Binder design review: a bacterial transcriptional regulator

The target is a transcriptional regulator from Bacteria candidate phyla, possibly a single domain of it.

Target sequence: MSEFNEFIDLTYSIKDRALLEDFLIGITTPKERLELVQRIKIMKRLIAGDPQQQIASDLGVGIATITRGSKELSQGRFKVLKELA

Starting design, an 84-residue minibinder: SEEEKKEVQKKLDEGLKEIEEIFDQIEKHGLDDVLEELMDALNKEWKPVQAAPGMDAVIIFEDFVAAIRAYANERIALKKAANQ

Folding the sequences together gives this model.
């Protein structure tokens, strides 16, 4: 996890939107970016209280990914997404 | 019936919440390889659960949940014994 902290610190230090976008595009693949966006969609629906089964069916995502996301939400993660809801 | 479908979905959701707790316990004990096994097992089991009619889906899924809980508890116990 210490190496992940380096990623966090670097990302946090980027305060210009264009530079942040350039950095994130540079270190990810198109598939990885789609997966990141998909995870945000999943979490927004979980926060809204949508049933896990419905989310998996609607988004065509494996149910286990949804269940793990629900676990993370129950542990108090994603406060930033709750503020945007 | 629509009421029966809602009851089935409620029972399946309750099972998913129990699996959520199992995932949490596995992760807390640092058993990431087991977590990956259980996620894959859930994705595989979900297909026949969704294909089964009515309460048959609930029976299948509740048996699965009991099996993975027993497996997770055994792996946690082995991890604790290895750390002694």
């Amino acid at each position: 996890m210490s190496e992940f902290n380096e990623f966090i610190d670097l990302t946090y230090s980027i305060k210009d939107r264009a530079l942040l976008e350039d950095f994130l595009i540079g270190i990810t693949t198109p598939k990885e970016r789609l997966e990141l966006v998909q995870r945000i969609k999943i979490m927004k629906r979980l926060i809204a209280g949508d049933p896990q089964q419905q989310i998996a069916s609607d988004l065509g995502v494996g149910i286990a990914t949804i269940t793990r996301g629900s676990k993370e939400l129950s542990q108090g993660r994603f406060k930033v997404l709750k503020e945007l809801a | 019936s629509e009421e029966e479908k809602k009851e089935v979905q409620k029972k399946l959701d309750e099972g998913l919440k129990e699996i959520e707790e199992i995932f949490d316990q596995i992760e807390k004990h640092g058993l990431d390889d087991v977590l990956e096994e259980l996620m894959d097992a859930l994705n595989k089991e979900w297909k026949p659960v969704q294909a089964a009619p009515g309460m048959d889906a609930v029976i299948i899924f509740e048996d699965f949940v009991a099996a993975i809980r027993a497996y997770a508890n055994e792996r946690i116990a082995l991890k604790k014994a290895a750390n002694q």

All structures and binding effects described here are computer predictions, not measurements.

In round 1, with serine in place of Glu20 on the binder's first helix, the design is predicted to bind far worse than the starting design. The glutamate lies against the target's Thr67, Ser70 and Lys71 and forms a hydrogen bond with Ser70. With serine, the binder has no reliable placement on the target. Serine can also form hydrogen bonds, but it is probably too short to reach the same partners. The starting design remains the parent, the best design so far and the basis for the next edit.

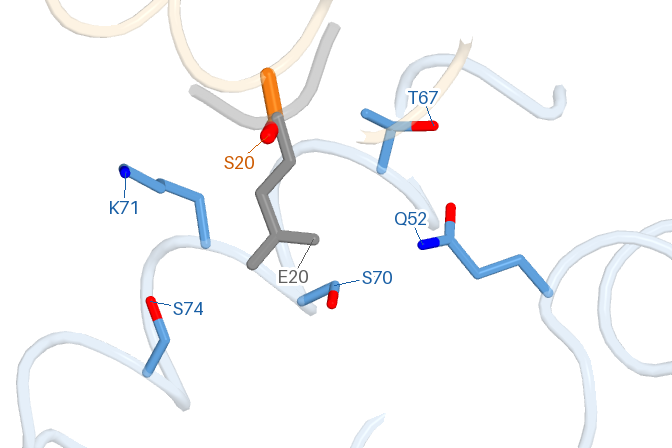
Serine in place of Glu20 near the target's Thr67, Ser70 and Lys71, with the old side chain gray, the new one orange and target residues blue. Only one of the repeated predictions is pictured each time, with dashes for its possible hydrogen bonds; the description keeps to bonds found in a majority of the models.

Round 2 puts alanine in place of Leu12, also on the first helix, and is predicted to bind worse. Leucine rests against the target's Gln53, which alanine only grazes, and the backbone hydrogen bond between the binder's Gln9 and Gln53 disappears too. The leucine's bulk may help keep Gln53 positioned for that bond. Leu12 stays.

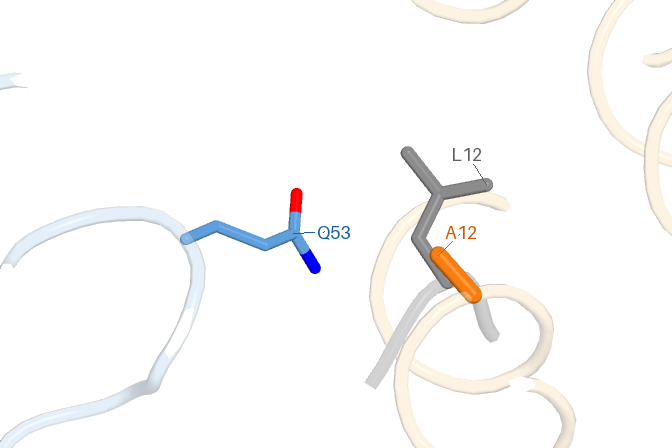
Alanine in place of Leu12, beside the target's Gln53.

With glutamate in place of the neighboring Asp13, round 3 is predicted to bind better. Aspartate hardly reaches the target's Gln53. Glutamate lies against Pro51, Gln52 and Gln53, and forms hydrogen bonds with the backbone of both glutamines and with the Gln53 side chain. The charge is unchanged, so the gain likely comes from reach: an extra methylene brings the carboxylate to the start of a target helix, where exposed backbone NH groups typically welcome an acceptor. This design becomes the parent.

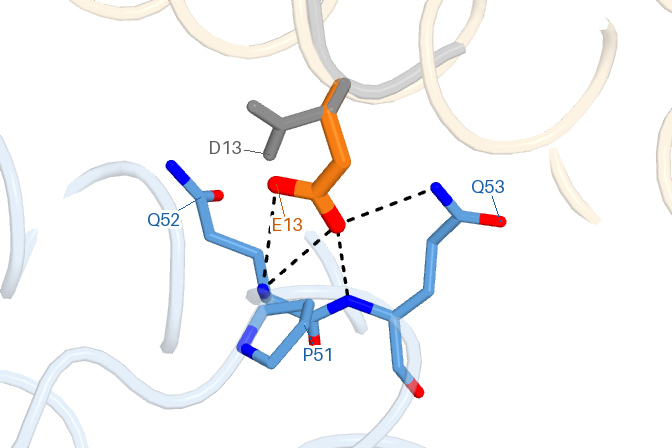
Glutamate in place of Asp13, with the target's Pro51, Gln52 and Gln53.

Round 4 tries glutamine in place of Met39, on the binder's second helix, and the design is predicted to bind far worse. Methionine fits against the target's Ala64 and Arg68, whereas the variant settles into no dependable binding arrangement. The two side chains are similar in length, which suggests that methionine's nonpolar character matters here. The edit is dropped.

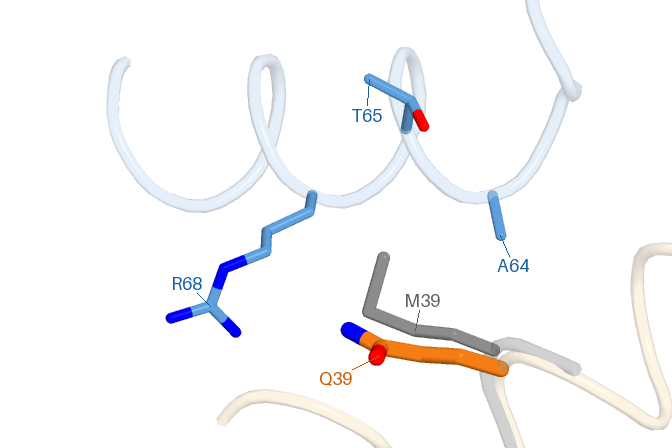
Glutamine in place of Met39, near the target's Ala64, Thr65 and Arg68.

Tyrosine in place of Trp46, further along the second helix, is predicted to bind worse in round 5. Tryptophan spans the target's Gln53 and Ile63, while the smaller ring keeps only Ile63. The binder's Glu13 also loses its contact with Pro51 and Gln52, including the hydrogen bond to the Gln52 backbone. The broad indole ring therefore seems to support the surrounding contacts as well as making its own, and the parent keeps it.

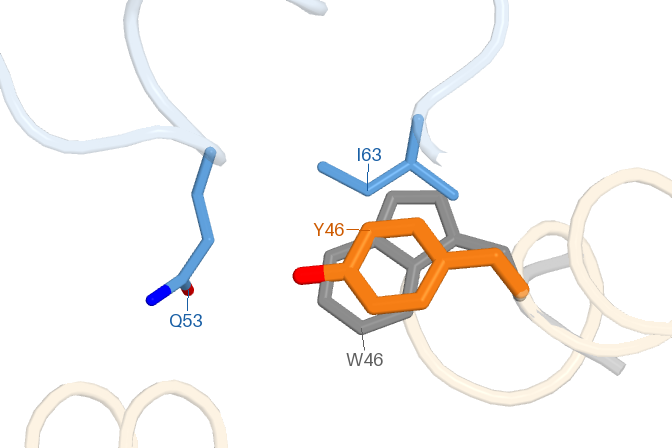
Tyrosine in place of Trp46, with the target's Gln53 and Ile63.

In round 6, isoleucine in place of Leu16 on the first helix is predicted to bind far worse. Leucine nestles against the target's Gln52 and Ile63, and with its isomer no trustworthy complex emerges. Isoleucine is equally large and nonpolar but branches closer to the backbone, so this site appears to be sensitive to shape. Leu16 is retained.

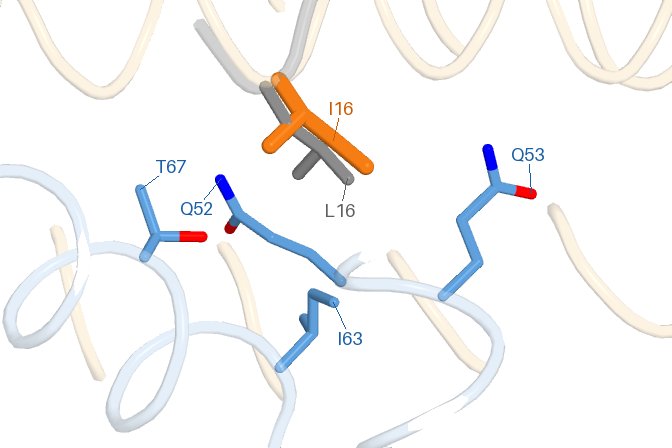
Isoleucine in place of Leu16, near the target's Gln52, Ile63 and Thr67.

Round 7, with glycine in place of Phe23 on the same helix, is predicted to bind far worse. The phenyl ring covers the target's Thr67, Arg68 and Lys71, whose long or methyl-bearing side chains offer nonpolar surface despite their polar groups. Without it the binder's position is uncertain. Glycine removes all of that packing and also tends to destabilize helices, and either effect could contribute. The parent is unchanged.

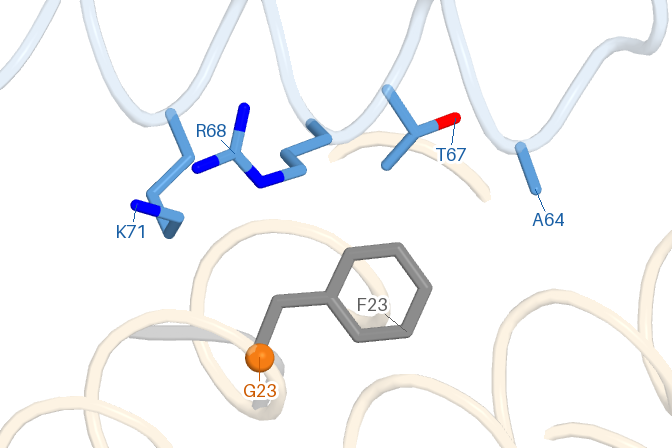
Glycine in place of Phe23, laid onto the parent's pose, with the target's Thr67, Arg68 and Lys71.

Round 8 combines asparagine in place of Glu20 with asparagine in place of Leu42, and is predicted to bind far worse. In the current parent, Glu20 forms hydrogen bonds with the target's Ser70 and Ser74 and lies along Lys71, while Leu42 on the second helix sits against Ile63 and Ala64. The variant cannot be placed with confidence. One edit shortens and neutralizes a hydrogen-bonding side chain and the other puts an amide against nonpolar surface, but their effects cannot be separated. Neither is kept.

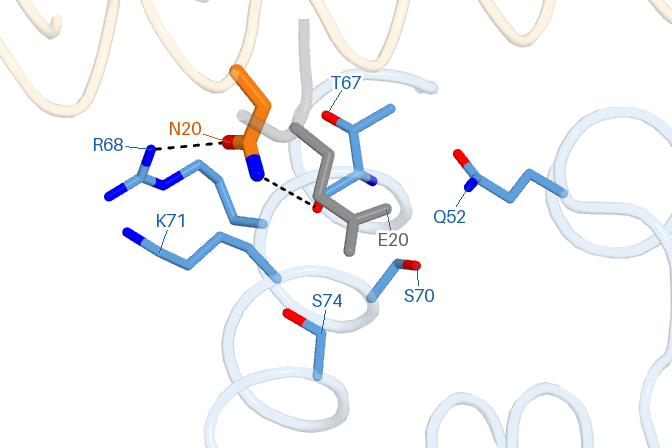
Asparagine in place of Glu20, near the target's Ser70, Lys71 and Ser74.

With tryptophan in place of Glu20, round 9 is predicted to bind far worse. The glutamate's hydrogen bonds to the target's Ser70 and Ser74 give way to an interface too uncertain to interpret. Since both a small and a large replacement do poorly, the position probably depends on a carboxylate held at the proper distance. Glu20 stays.

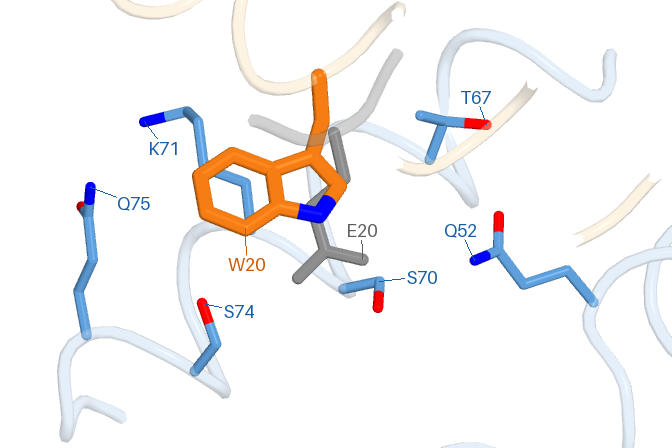
Tryptophan in place of Glu20, near the target's Ser70, Lys71 and Ser74.

Phenylalanine in place of Leu42 is predicted to bind far worse in round 10, and is set aside. Leucine fits against the target's Ile63 and Ala64, but the aromatic variant finds no convincing fit. Being nonpolar is apparently not enough, and a larger, rigid ring may crowd this spot.

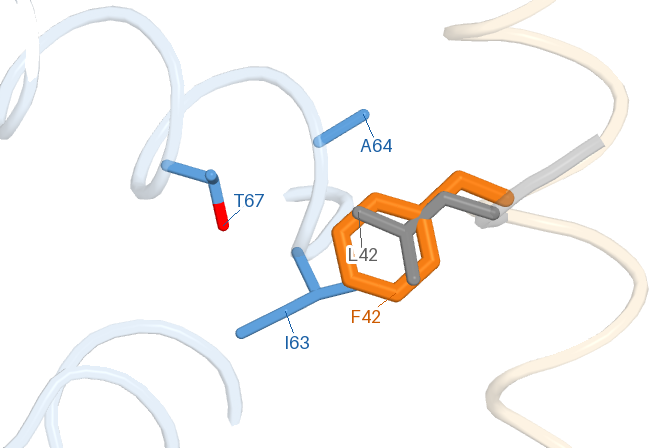
Phenylalanine in place of Leu42, with the target's Ile63, Ala64 and Thr67.

Round 11 pairs glutamate in place of Ile19 with lysine in place of Glu20, and the design is predicted to bind far worse. In the parent, Ile19 on the first helix touches the target's Thr67, next to where Glu20 engages Ser70, Lys71 and Ser74. The variant has no well-defined docking position. It puts a charge at a packing site and a positive group near the target's Lys71, and either could be responsible. Both edits are discarded.

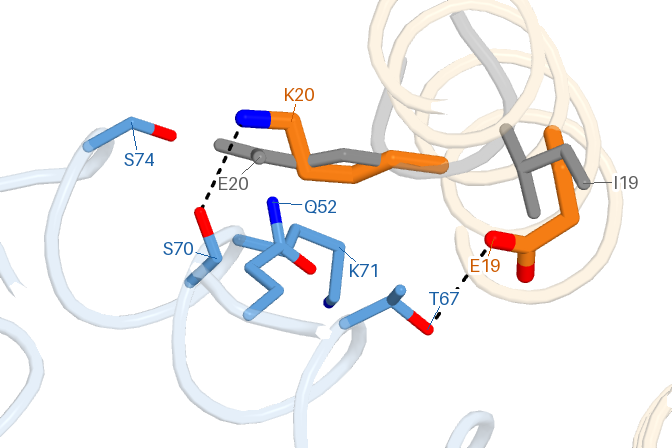
Glutamate in place of Ile19 and lysine in place of Glu20, near the target's Thr67, Ser70, Lys71 and Ser74.

Round 12 brings glutamate in place of Leu35 and aspartate in place of Asn43, both on the second helix, and is predicted to bind better. Leu35 only brushes the target's Arg68, whereas Glu35 forms salt bridges with Arg68 and Lys71. Asp43 keeps the asparagine's contact with Gly62 and its hydrogen bonds to the backbone of Ile63 and Ala64, and adds packing against Ala64. Both acids plausibly suit their surroundings, one facing basic side chains and the other the partially positive start of a helix. The gain belongs to the pair, which passes into the new parent.

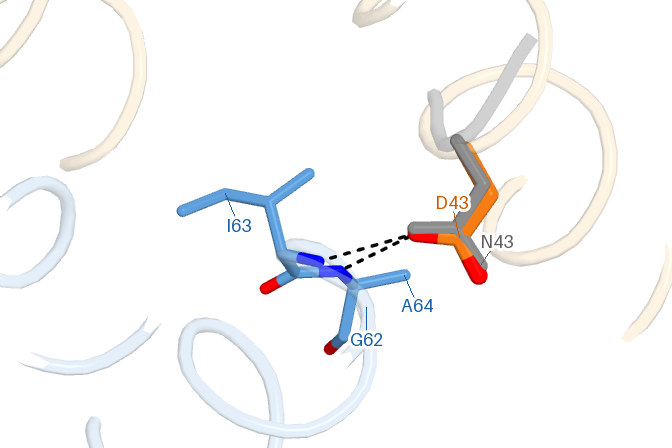
Aspartate in place of Asn43, with the target's Gly62, Ile63 and Ala64.

In round 13, tryptophan in place of Leu16 together with serine in place of Asp24 is predicted to bind far worse. The parent's Leu16 rests on the target's Gln52 and Ile63, and Asp24, further along the first helix, touches Lys71 and forms a hydrogen bond with Gln75. No credible complex is obtained for the variant. Tryptophan may be too bulky for a site that already seems selective about shape, but the serine's share is unknown. The parent stands.

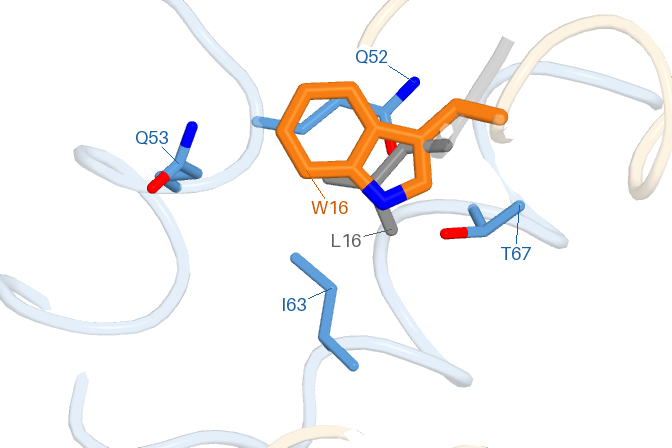
Tryptophan in place of Leu16, near the target's Gln52, Gln53 and Ile63.

With leucine in place of Glu35 and glutamate in place of Met39, round 14 is predicted to bind worse. The restored leucine makes no lasting target contact, so the salt bridges from position 35 to the target's Arg68 and Lys71 are gone. Glu39 still touches Ala64 and forms its own salt bridge with Arg68, but neither it nor the binder's Phe23 now packs against that arginine. Moving the acid seems a poor trade, although neither edit is isolated here. Neither goes forward.

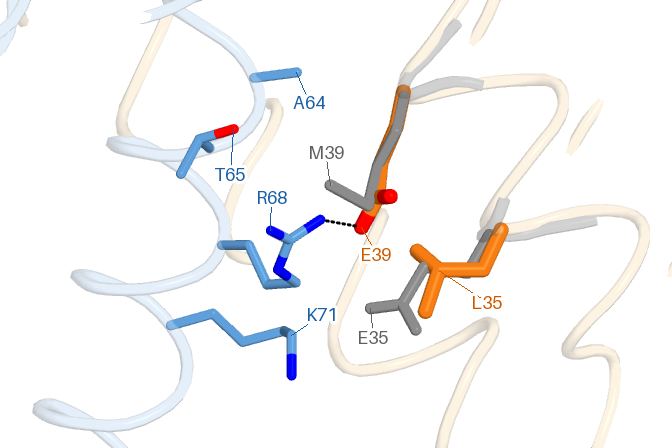
Leucine in place of Glu35 and glutamate in place of Met39, with the target's Ala64, Arg68 and Lys71.

Round 15, valine in place of Ile19, is predicted to bind about as well as the parent. Both side chains touch the target's Thr67, so isoleucine's extra carbon appears to add little. With no clear gain, Ile19 remains.

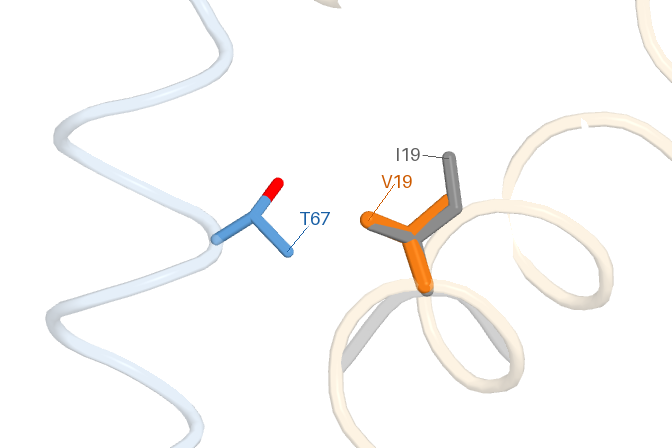
Valine in place of Ile19, beside the target's Thr67.

Serine in place of Leu16 and leucine in place of Glu20 make up round 16, which is predicted to bind far worse. The binder's position again becomes unreliable. Serine lacks the bulk that meets the target's Gln52 and Ile63, and leucine's side chain cannot form hydrogen bonds with Ser70 or Ser74. Both positions have proved sensitive on their own, so either edit might be enough, and both are dropped.

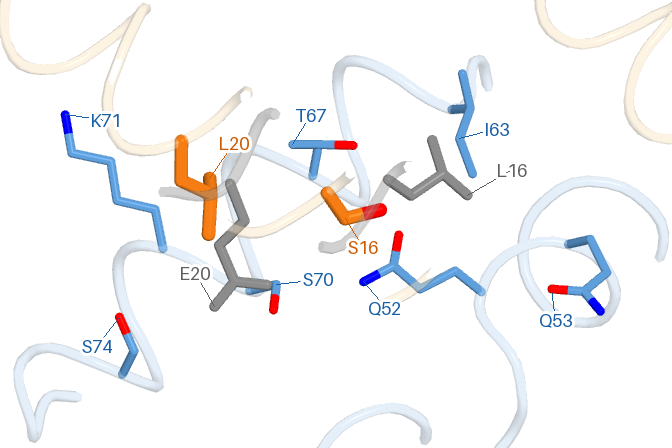
Serine in place of Leu16 and leucine in place of Glu20, near the target's Gln52, Ile63, Ser70 and Ser74.

In round 17, aspartate in place of Met39 is predicted to bind worse. It keeps the contact with the target's Ala64 and exchanges methionine's packing against Arg68 for a salt bridge, while the binder's Glu35 loses its salt bridge to Lys71. Taken with the glutamine and glutamate variants, this suggests that nonpolar packing at position 39 is worth more than a polar group, even one that finds a charged partner. Met39 stays.

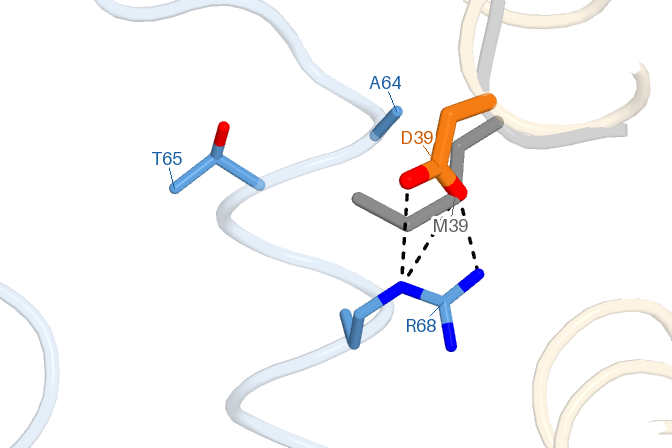
Aspartate in place of Met39, with the target's Ala64, Thr65 and Arg68.

Round 18 places phenylalanine in place of Gln9 on the first helix, and is predicted to bind better. The backbone hydrogen bond to the target's Gln53 persists, and the ring adds packing against Pro51 and Gln53. Aromatic rings often sit well against proline, which may explain the gain. This design becomes the parent.

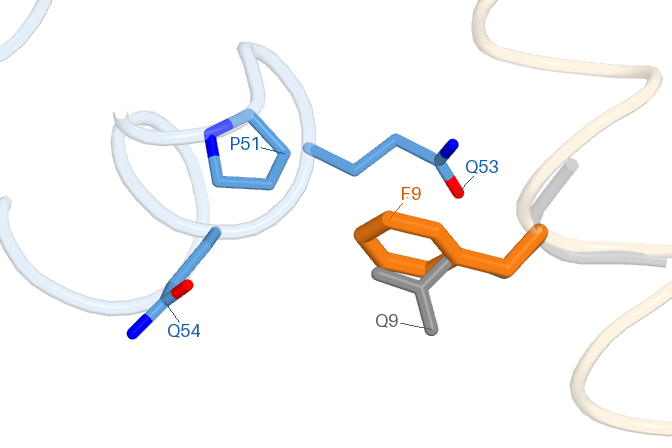
Phenylalanine in place of Gln9, with the target's Pro51, Gln53 and Gln54.

The round 18 design is the best overall. It carries Phe9, Glu13, Glu35 and Asp43, has a confidently modelled interface and is predicted to bind far better than the starting design.

Final design: SEEEKKEVFKKLEEGLKEIEEIFDQIEKHGLDDVEEELMDALDKEWKPVQAAPGMDAVIIFEDFVAAIRAYANERIALKKAANQ

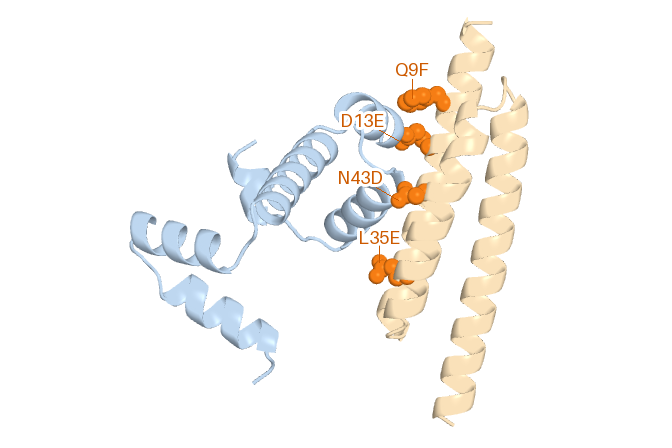
The final complex, with the target pale blue, the binder pale orange and the side chains that differ from the start as orange spheres.

Against this target, the predictions favor a closely fitted nonpolar center on the binder: Leu16, Leu42 and Trp46 around the target's Ile63, and Phe23 and Met39 against its Arg68. Binder position 19 accepts isoleucine or valine. Near the target's Pro51 to Gln53, the predictions favor an aromatic ring at binder position 9, leucine's bulk at 12 and glutamate's reach at 13.

Acids are favored where they meet suitable partners: the binder's Glu20 at the target's Ser70 and Ser74 and, tested as a pair, Glu35 at Arg68 and Lys71 with Asp43 at the backbone of Ile63 and Ala64. The predictions argue against replacing Glu20, changing leucine's shape or size at 16 or 42, shrinking the side chains at 12, 23 or 46, and making position 39 polar, even to gain a salt bridge.